**Scientist:** The target is methylphosphotriester-DNA--protein-cysteine S-methyltransferase from Bacillales: MKEEFWKAIVECDPNYDQLFFYGLSTTGIFCKPSCKSRTPKREHVKIYYAASDAIAAGFRPCKRCRPSEPTWKSAEEDAATRLLEMIHDCYNQPVTLREMASRLYVSPFYLQRCFSRCMKITPGKYLTRIRIDEAKKQLLETDRNVSMIASRVGFRNSAYFAAVFQKETGCTPTQYRLQQKKQGKTGTTR

The starting minibinder is: NEEELERLLREIRRAVESKKKYKRKLKKQKAEKQMEESKFRIHSNQFKIRKLVREYREVAAAQ

In silico complex, binder last:
């Protein structure tokens, strides 16, 4: 058993709940990592990547953590999650909240409300941060000019991109590239 | 396959630890700009974890 899996079980870490299940040979039950039941002995644990595999091996689902049941999600949480995924898929395109809401069959107002309440950050600010992070990466890893980078990360206007970049990072895109090259973090060698 | 699984597991651990770091930072922060950065990092790391977990399970199932 990998150490990361054992640590997740001991710590009851929900970040691993989608990665694996564990069967307990002593009880014949299987659990998700976040299960609050008594910490098992390592020697009694078997790892499964699907609930169906644990069931096929003769384990029954734990009644406390209900590992074979889908996680409940409100309509607002579902909408916010779908927008989050769409932003990650489409950030490099000149997409608007209106267009994204249309693809999800909801009003832009409703979608913004759901996302802001669930994520505690507006969709526009989230999209901007994704684009700026990618721009930083391209400034360091390529020799593309600032206008090209702006377009590649989803900005329609390179002057607007530069203003947003400075607001978010404290320096211009050109200054950012130069500062990192002075620190020796460059792929400028041929 | 084993090298790819180990690589993916390291990336998952890194994203999990980063998410936990920003959750701790958010509890202490008072400046709105700093809080917005931490909220962004919490959710972007959650997305990264979900994607990496999906990839890990696909590679593991191919064995």
């Amino acid at each position: 058993m990998k150490e990361e899996f054992w640590k997740a079980i001991v710590e009851c870490d929900p970040n691993y709940d989608q990665l694996f299940f564990y069967g307990l040979s002593t009880t014949g039950i299987f659990c998700k990592p976040s299960c609050k039941s008594r910490t098992p002995k390592r020697e009694h644990v078997k790892i499964y990547y699907a609930a169906s595999d644990a069931i096929a091996a003769g384990f029954r689902p734990c009644k406390r953590c209900r590992p074979s049941e889908p996680t409940w999600k409100s309509a607002e949480e579902d909408a916010a999650t779908r927008l989050l995924e769409m932003i990650h898929d489409c950030y490099n395109q000149p997409v608007t909240l209106r267009e994204m809401a249309s693809r999800l069959y909801v009003s832009p107002f409703y979608l913004q409300r759901c996302f802001s309440r669930c994520m505690k950050i507006t969709p526009g600010k989230y999209l901007t941060r994704i684009r700026i992070d990618e721009a930083k990466k391209q400034l360091l890893e390529t020799d593309r000019n600032v206008s090209m980078i702006a377009s590649r990360v989803g900005f329609r206007n390179s002057a607007y991109f530069a203003a947003v970049f400075q607001k978010e990072t404290g320096c211009t895109p050109t200054q950012y590239r130069l500062q990192q090259k002075k620190q020796g973090k460059t792929g400028t060698t041929r | 396959n084993e090298e790819e699984l180990e690589r993916l597991l390291r990336e998952i651990r890194r994203a999990v630890e980063s998410k936990k770091k920003y959750k701790r930072k958010l509890k202490k922060q008072k400046a709105e700009k700093q809080m917005e950065e931490s909220k962004f990092r919490i959710h972007s790391n959650q997305f990264k974890i979900r994607k990496l977990v999906r990839e890990y399970r696909e590679v593991a199932a191919a064995q």

All structures and effects of edits here are inferred from a prediction model, not measured.

What does p.Leu9Gln do to the binder in the first trial?

**Colleague:** It makes binding far less likely, by the model. Leu9, in the binder's first helix, rests against target Lys2, Glu4 and Phe5. With glutamine the binder cannot be placed reliably, suggesting this patch needs a hydrophobic partner.

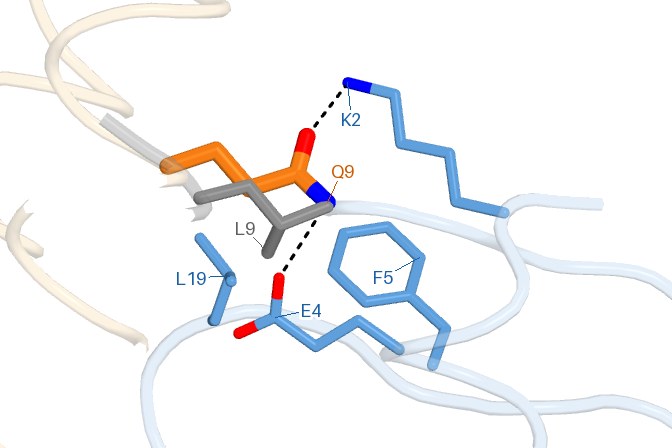
The p.Leu9Gln site, with the old side chain gray, the new one orange, and target Lys2, Glu4, Phe5 and Leu19 blue. In every panel, a dashed line is a polar contact in that particular model; some don't hold up in repeat predictions, and the text doesn't count them.

**Scientist:** And p.His43Tyr, in the second helix?

**Colleague:** The predicted chance of binding is about the same. Either ring lies against target Met119, and the hydrogen bond simply moves from that residue's backbone to Cys118's.

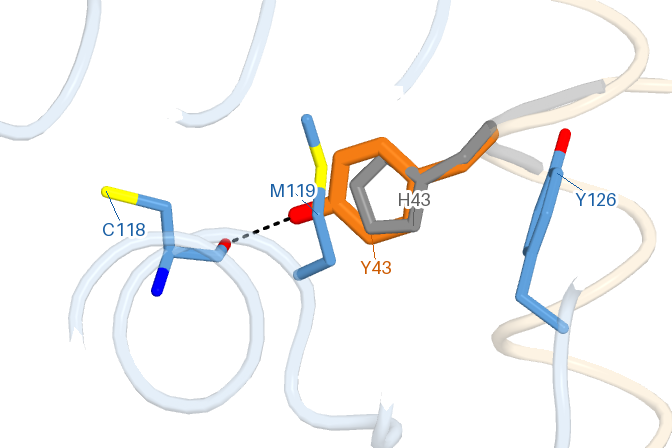
The p.His43Tyr edit beside target Cys118, Met119 and Tyr126.

**Scientist:** What about p.Val16Asp/p.Ser44Trp?

**Colleague:** The model finds binding far less likely. Binder Val16 originally touches target Asn15 and Tyr16, while Ser44's backbone hydrogen-bonds to target Tyr126. The variant has no dependable placement. Added charge or bulk could be responsible.

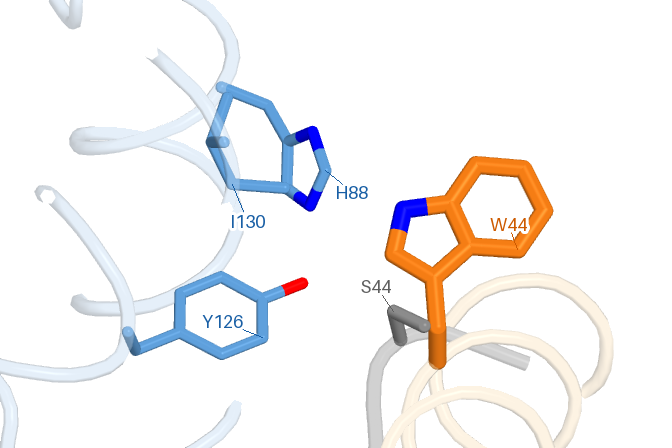
The p.Ser44Trp edit with target His88, Tyr126 and Ile130.

**Scientist:** How does p.Arg41His fare?

**Colleague:** It is less likely to bind, by the model. A salt bridge to target Asp133 gives way to a hydrogen bond with target Arg129, probably a poor exchange forced by the shorter, mostly neutral histidine.

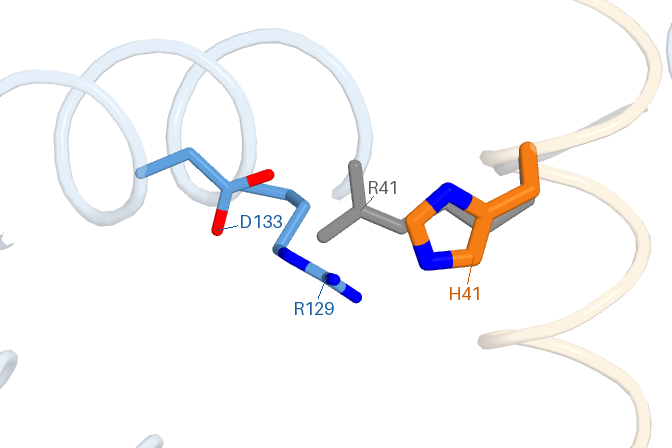
The p.Arg41His edit with target Arg129 and Asp133.

**Scientist:** And p.Ala60Val?

**Colleague:** Binding becomes more likely in the model, making this the current lead. Both residues meet target Tyr49 from the end of the second helix, but valine plausibly covers more of the ring.

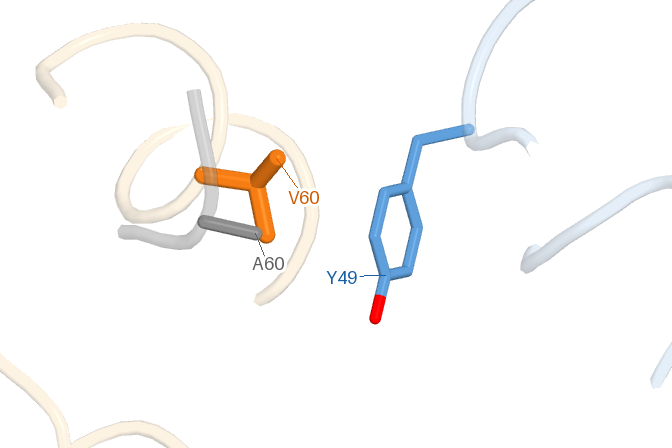
The p.Ala60Val edit beside target Tyr49.

**Scientist:** On that lead, what does p.Glu36Pro/p.Val60Met do?

**Colleague:** The pair is predicted to be far less likely to bind. Binder position 36 trades packing and a salt bridge with target Lys125 for a backbone hydrogen bond to Arg129. Met60 still meets target Tyr49, but binder Arg57 leaves target Leu19. Proline may strain the helix, though neither edit is tested alone.

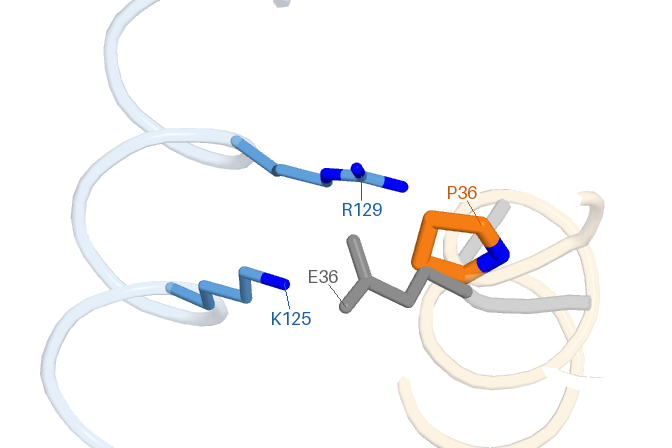
The p.Glu36Pro edit with target Lys125 and Arg129.

**Scientist:** What comes of p.Ile12Val/p.Phe40Glu?

**Colleague:** A large drop in the modelled likelihood of binding. Binder Phe40 nestles among target Tyr126, Arg129, Ile130 and Asp133, where a negative charge probably fits badly. The variant sits differently: position 12 moves from target Tyr16 to Leu84 and His88, and Glu40 only grazes target Tyr49. Either edit may contribute.

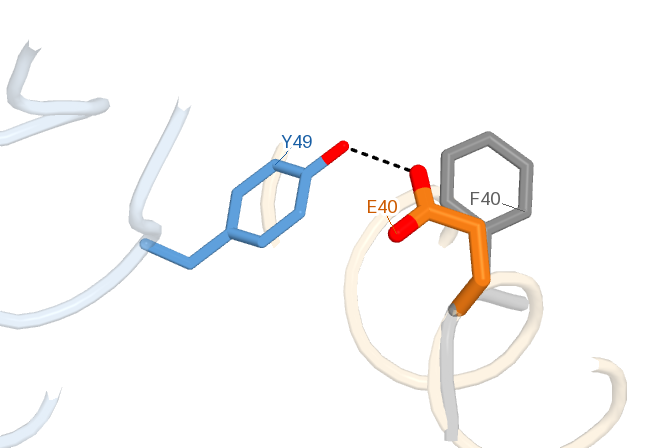
The p.Phe40Glu edit near target Tyr49, with the old binder laid onto the new pose.

**Scientist:** What about p.His43Tyr, now with Val60 present?

**Colleague:** By the model, it is about as likely to bind as the current lead. Tyrosine stays against target Met119 without histidine's hydrogen bond, so that bond seems dispensable.

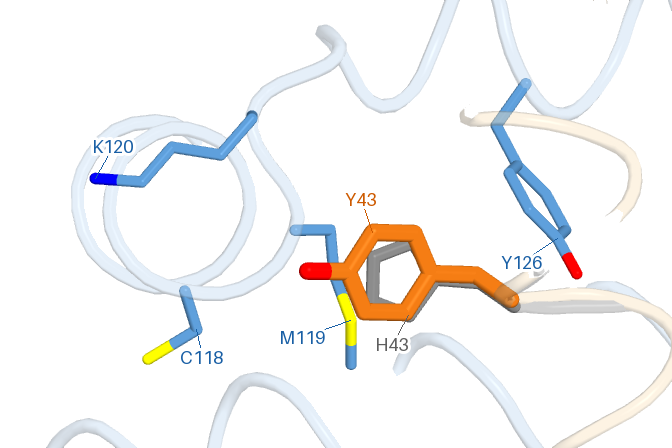
The p.His43Tyr edit with target Cys118, Met119, Lys120 and Tyr126.

**Scientist:** And p.Glu37Asp/p.Phe40Trp?

**Colleague:** That is less likely to bind, the model says. The shorter Asp37 loses the salt bridge to target Arg129, and Trp40 gains target Ile121 but leaves Asp133. Binder Glu36's packing on target Lys125 and Ser44's bond to target Tyr126 also go. New contacts with target Leu84 and Glu85 apparently cannot compensate.

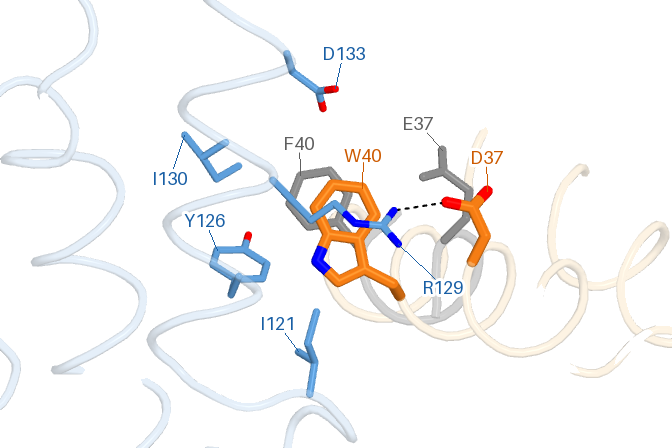
The p.Glu37Asp/p.Phe40Trp edits with target Ile121, Tyr126, Arg129, Ile130 and Asp133.

**Scientist:** How about p.Phe40Val/p.His43Ser?

**Colleague:** Binding is again predicted to be less likely. Val40 reaches target Ile121, Tyr126 and Arg129 but misses Ile130 and Asp133, while Ser43 still touches target Met119. The surrounding gains and losses match the previous trial's. Valine may be too small to replace the ring.

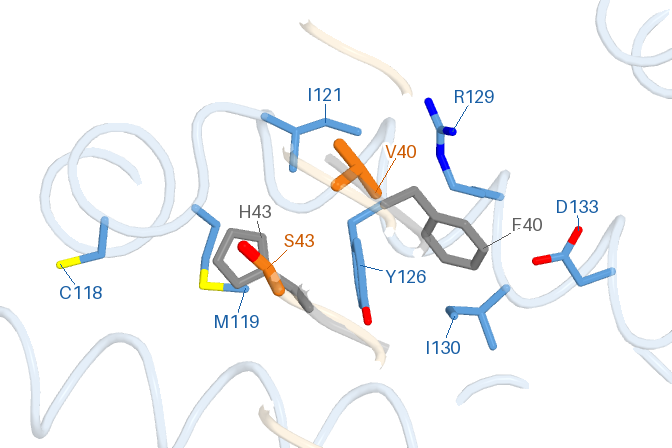
The p.Phe40Val/p.His43Ser edits with target Met119, Ile121, Tyr126 and Arg129.

**Scientist:** What does p.Glu17Tyr do?

**Colleague:** It leaves the modelled chance of binding essentially unchanged. This first-helix glutamate only brushes target Lys7, and tyrosine finds no lasting partner, so the position looks peripheral.

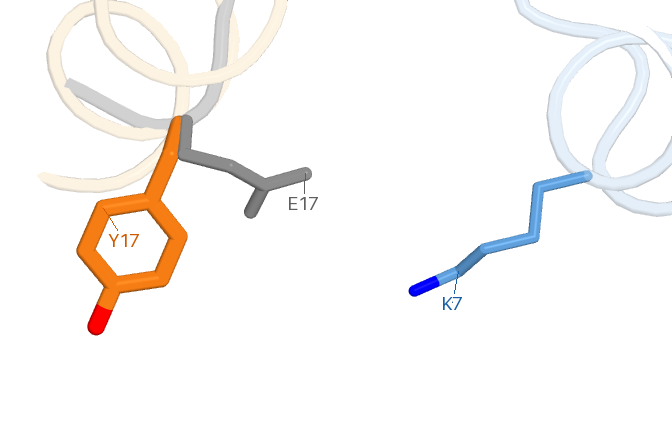
The p.Glu17Tyr edit near target Lys7.

**Scientist:** And p.Phe40Val alone?

**Colleague:** Far less likely to bind, by the model. Of phenylalanine's target partners, valine keeps only Arg129, and the same Glu36 and Ser44 contacts disappear from the binder. The ring looks like an anchor. Ser43 apparently softens the loss in the paired trial, where valine keeps broader contact.

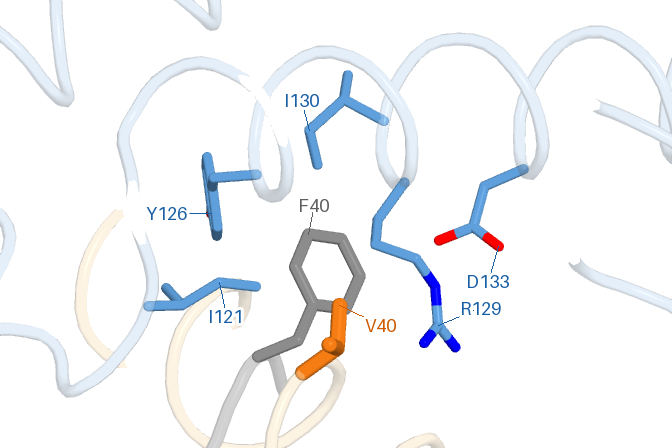
The p.Phe40Val edit with target Ile121, Tyr126, Arg129, Ile130 and Asp133.

**Scientist:** What happens with p.Phe47Glu?

**Colleague:** The model rates binding less likely. Binder Phe47 lies against target Glu85 and His88, whereas glutamate only skims target Gln18 and Leu19 as the binder shifts. Lost ring packing and repulsion from Glu85 are plausible causes.

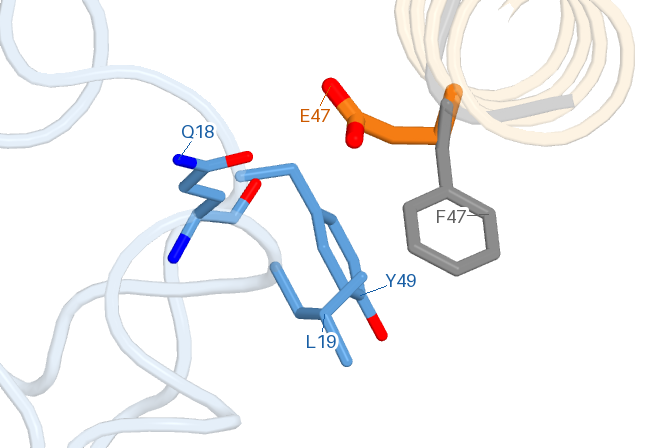
The p.Phe47Glu edit with target Gln18, Leu19 and Tyr49, the old binder laid onto the new pose.

**Scientist:** And p.Lys39Tyr/p.Ile49Tyr?

**Colleague:** Binding is about as likely as before, in the prediction. Tyr39 keeps contact with target Lys120. The binder's new Tyr49 presses on target Asn15, which isoleucine hardly reaches, and hydrogen-bonds to its backbone. Other contacts rearrange, including a lost salt bridge from binder Lys20 to target Glu11, so gains and losses may cancel.

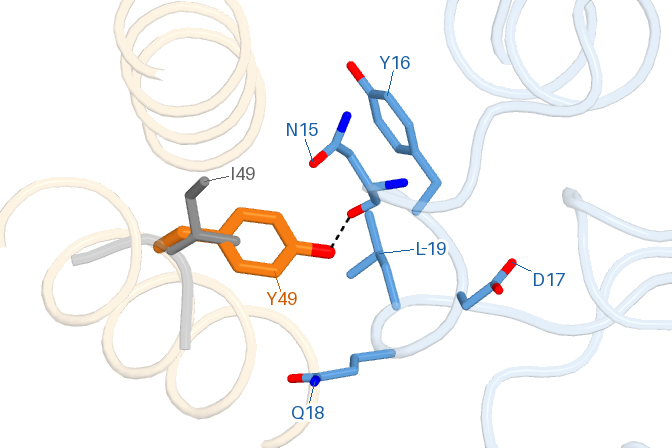
The p.Ile49Tyr edit with target Asn15, Tyr16, Asp17, Gln18 and Leu19.

**Scientist:** What about p.Lys39Tyr by itself?

**Colleague:** It is more likely to bind, by the model, and joins Val60 in the current lead. Tyrosine lies along target Lys120 without lysine's like charge, which may explain the gain, and binder Phe47 picks up target Leu84. This suggests p.Ile49Tyr offsets the benefit in the pair.

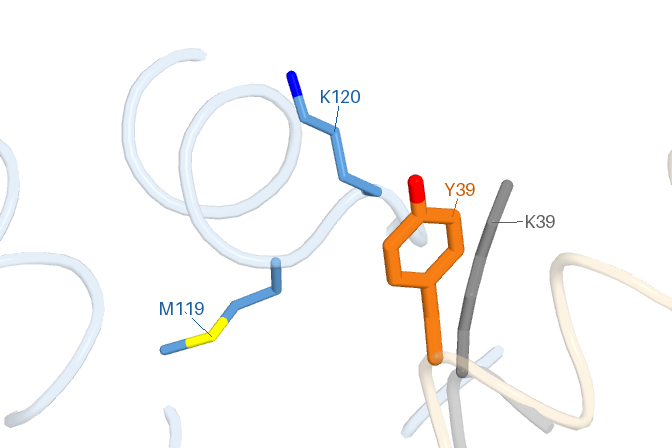
The p.Lys39Tyr edit beside target Met119 and Lys120.

**Scientist:** How does p.His43Tyr/p.Val53Ser do on that background?

**Colleague:** The predicted likelihood of binding rises, and both edits enter the current lead. Tyr43 touches target Met119 and bonds to Cys118's backbone, while Ser53 keeps valine's target partners, Gln18 and Leu19. Binder Ile12, Ile49 and Arg50 gain packing on target Leu19, Asn15 and Gln18, respectively. Tyr43 is neutral on earlier leads, hinting at a role for the smaller serine, but no trial isolates it.

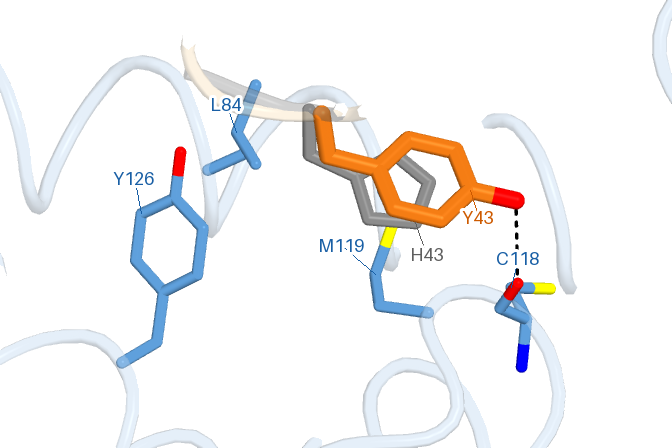
The p.His43Tyr edit with target Leu84, Cys118, Met119 and Tyr126.

**Scientist:** And p.Val16Gly/p.Arg41Ala?

**Colleague:** That design is less likely to bind, according to the model. Glycine gives up valine's packing on target Asn15 and Tyr16 and may loosen the helix. Alanine removes a like charge near target Lys136, but also the salt bridge to Asp133. Their effects cannot be separated.

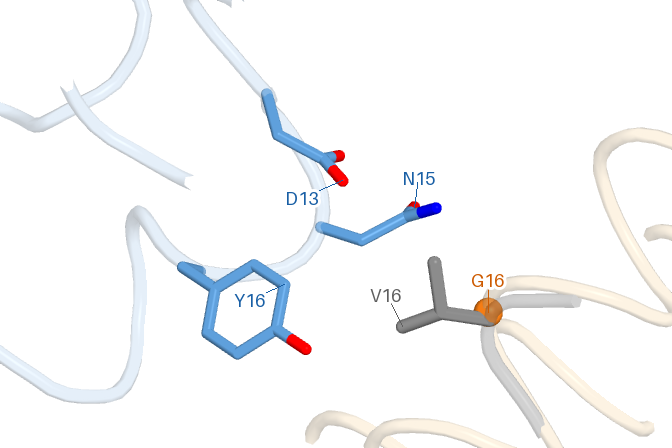
The p.Val16Gly edit with target Asp13, Asn15 and Tyr16.

**Scientist:** Which design ranks highest overall?

**Colleague:** The one carrying p.Lys39Tyr/p.His43Tyr/p.Val53Ser/p.Ala60Val, which the model finds far more likely to bind than the start: NEEELERLLREIRRAVESKKKYKRKLKKQKAEKQMEESYFRIYSNQFKIRKLSREYREVVAAQ

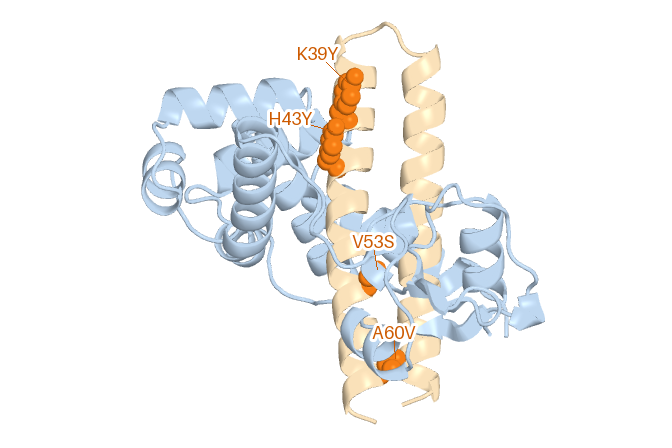
The final complex, with the target pale blue, the binder pale orange and side chains that differ from the start as orange spheres.

**Scientist:** So what does this target want from a binder?

**Colleague:** The predictions favor hydrophobic anchors on both helices: Leu9 against target Phe5, Phe40 against target Tyr126 and Ile130, and Phe47 against target Glu85 and His88. Around them, they favor Arg41 pairing with target Asp133, tyrosine at 39 beside target Lys120, and valine at 60 on target Tyr49.

Keeping binder Ile12, Val16, Ser44 and the salt-bridging Glu36 and Glu37 looks prudent, though that evidence comes from paired edits, as does the preference for Tyr43 with Ser53. Binder positions 17 and 43 tolerate tyrosine. The predictions disfavor polar glutamine at 9, histidine at 41, negative charge at 47 and every tested design that replaces Phe40, whether with something smaller, larger or charged.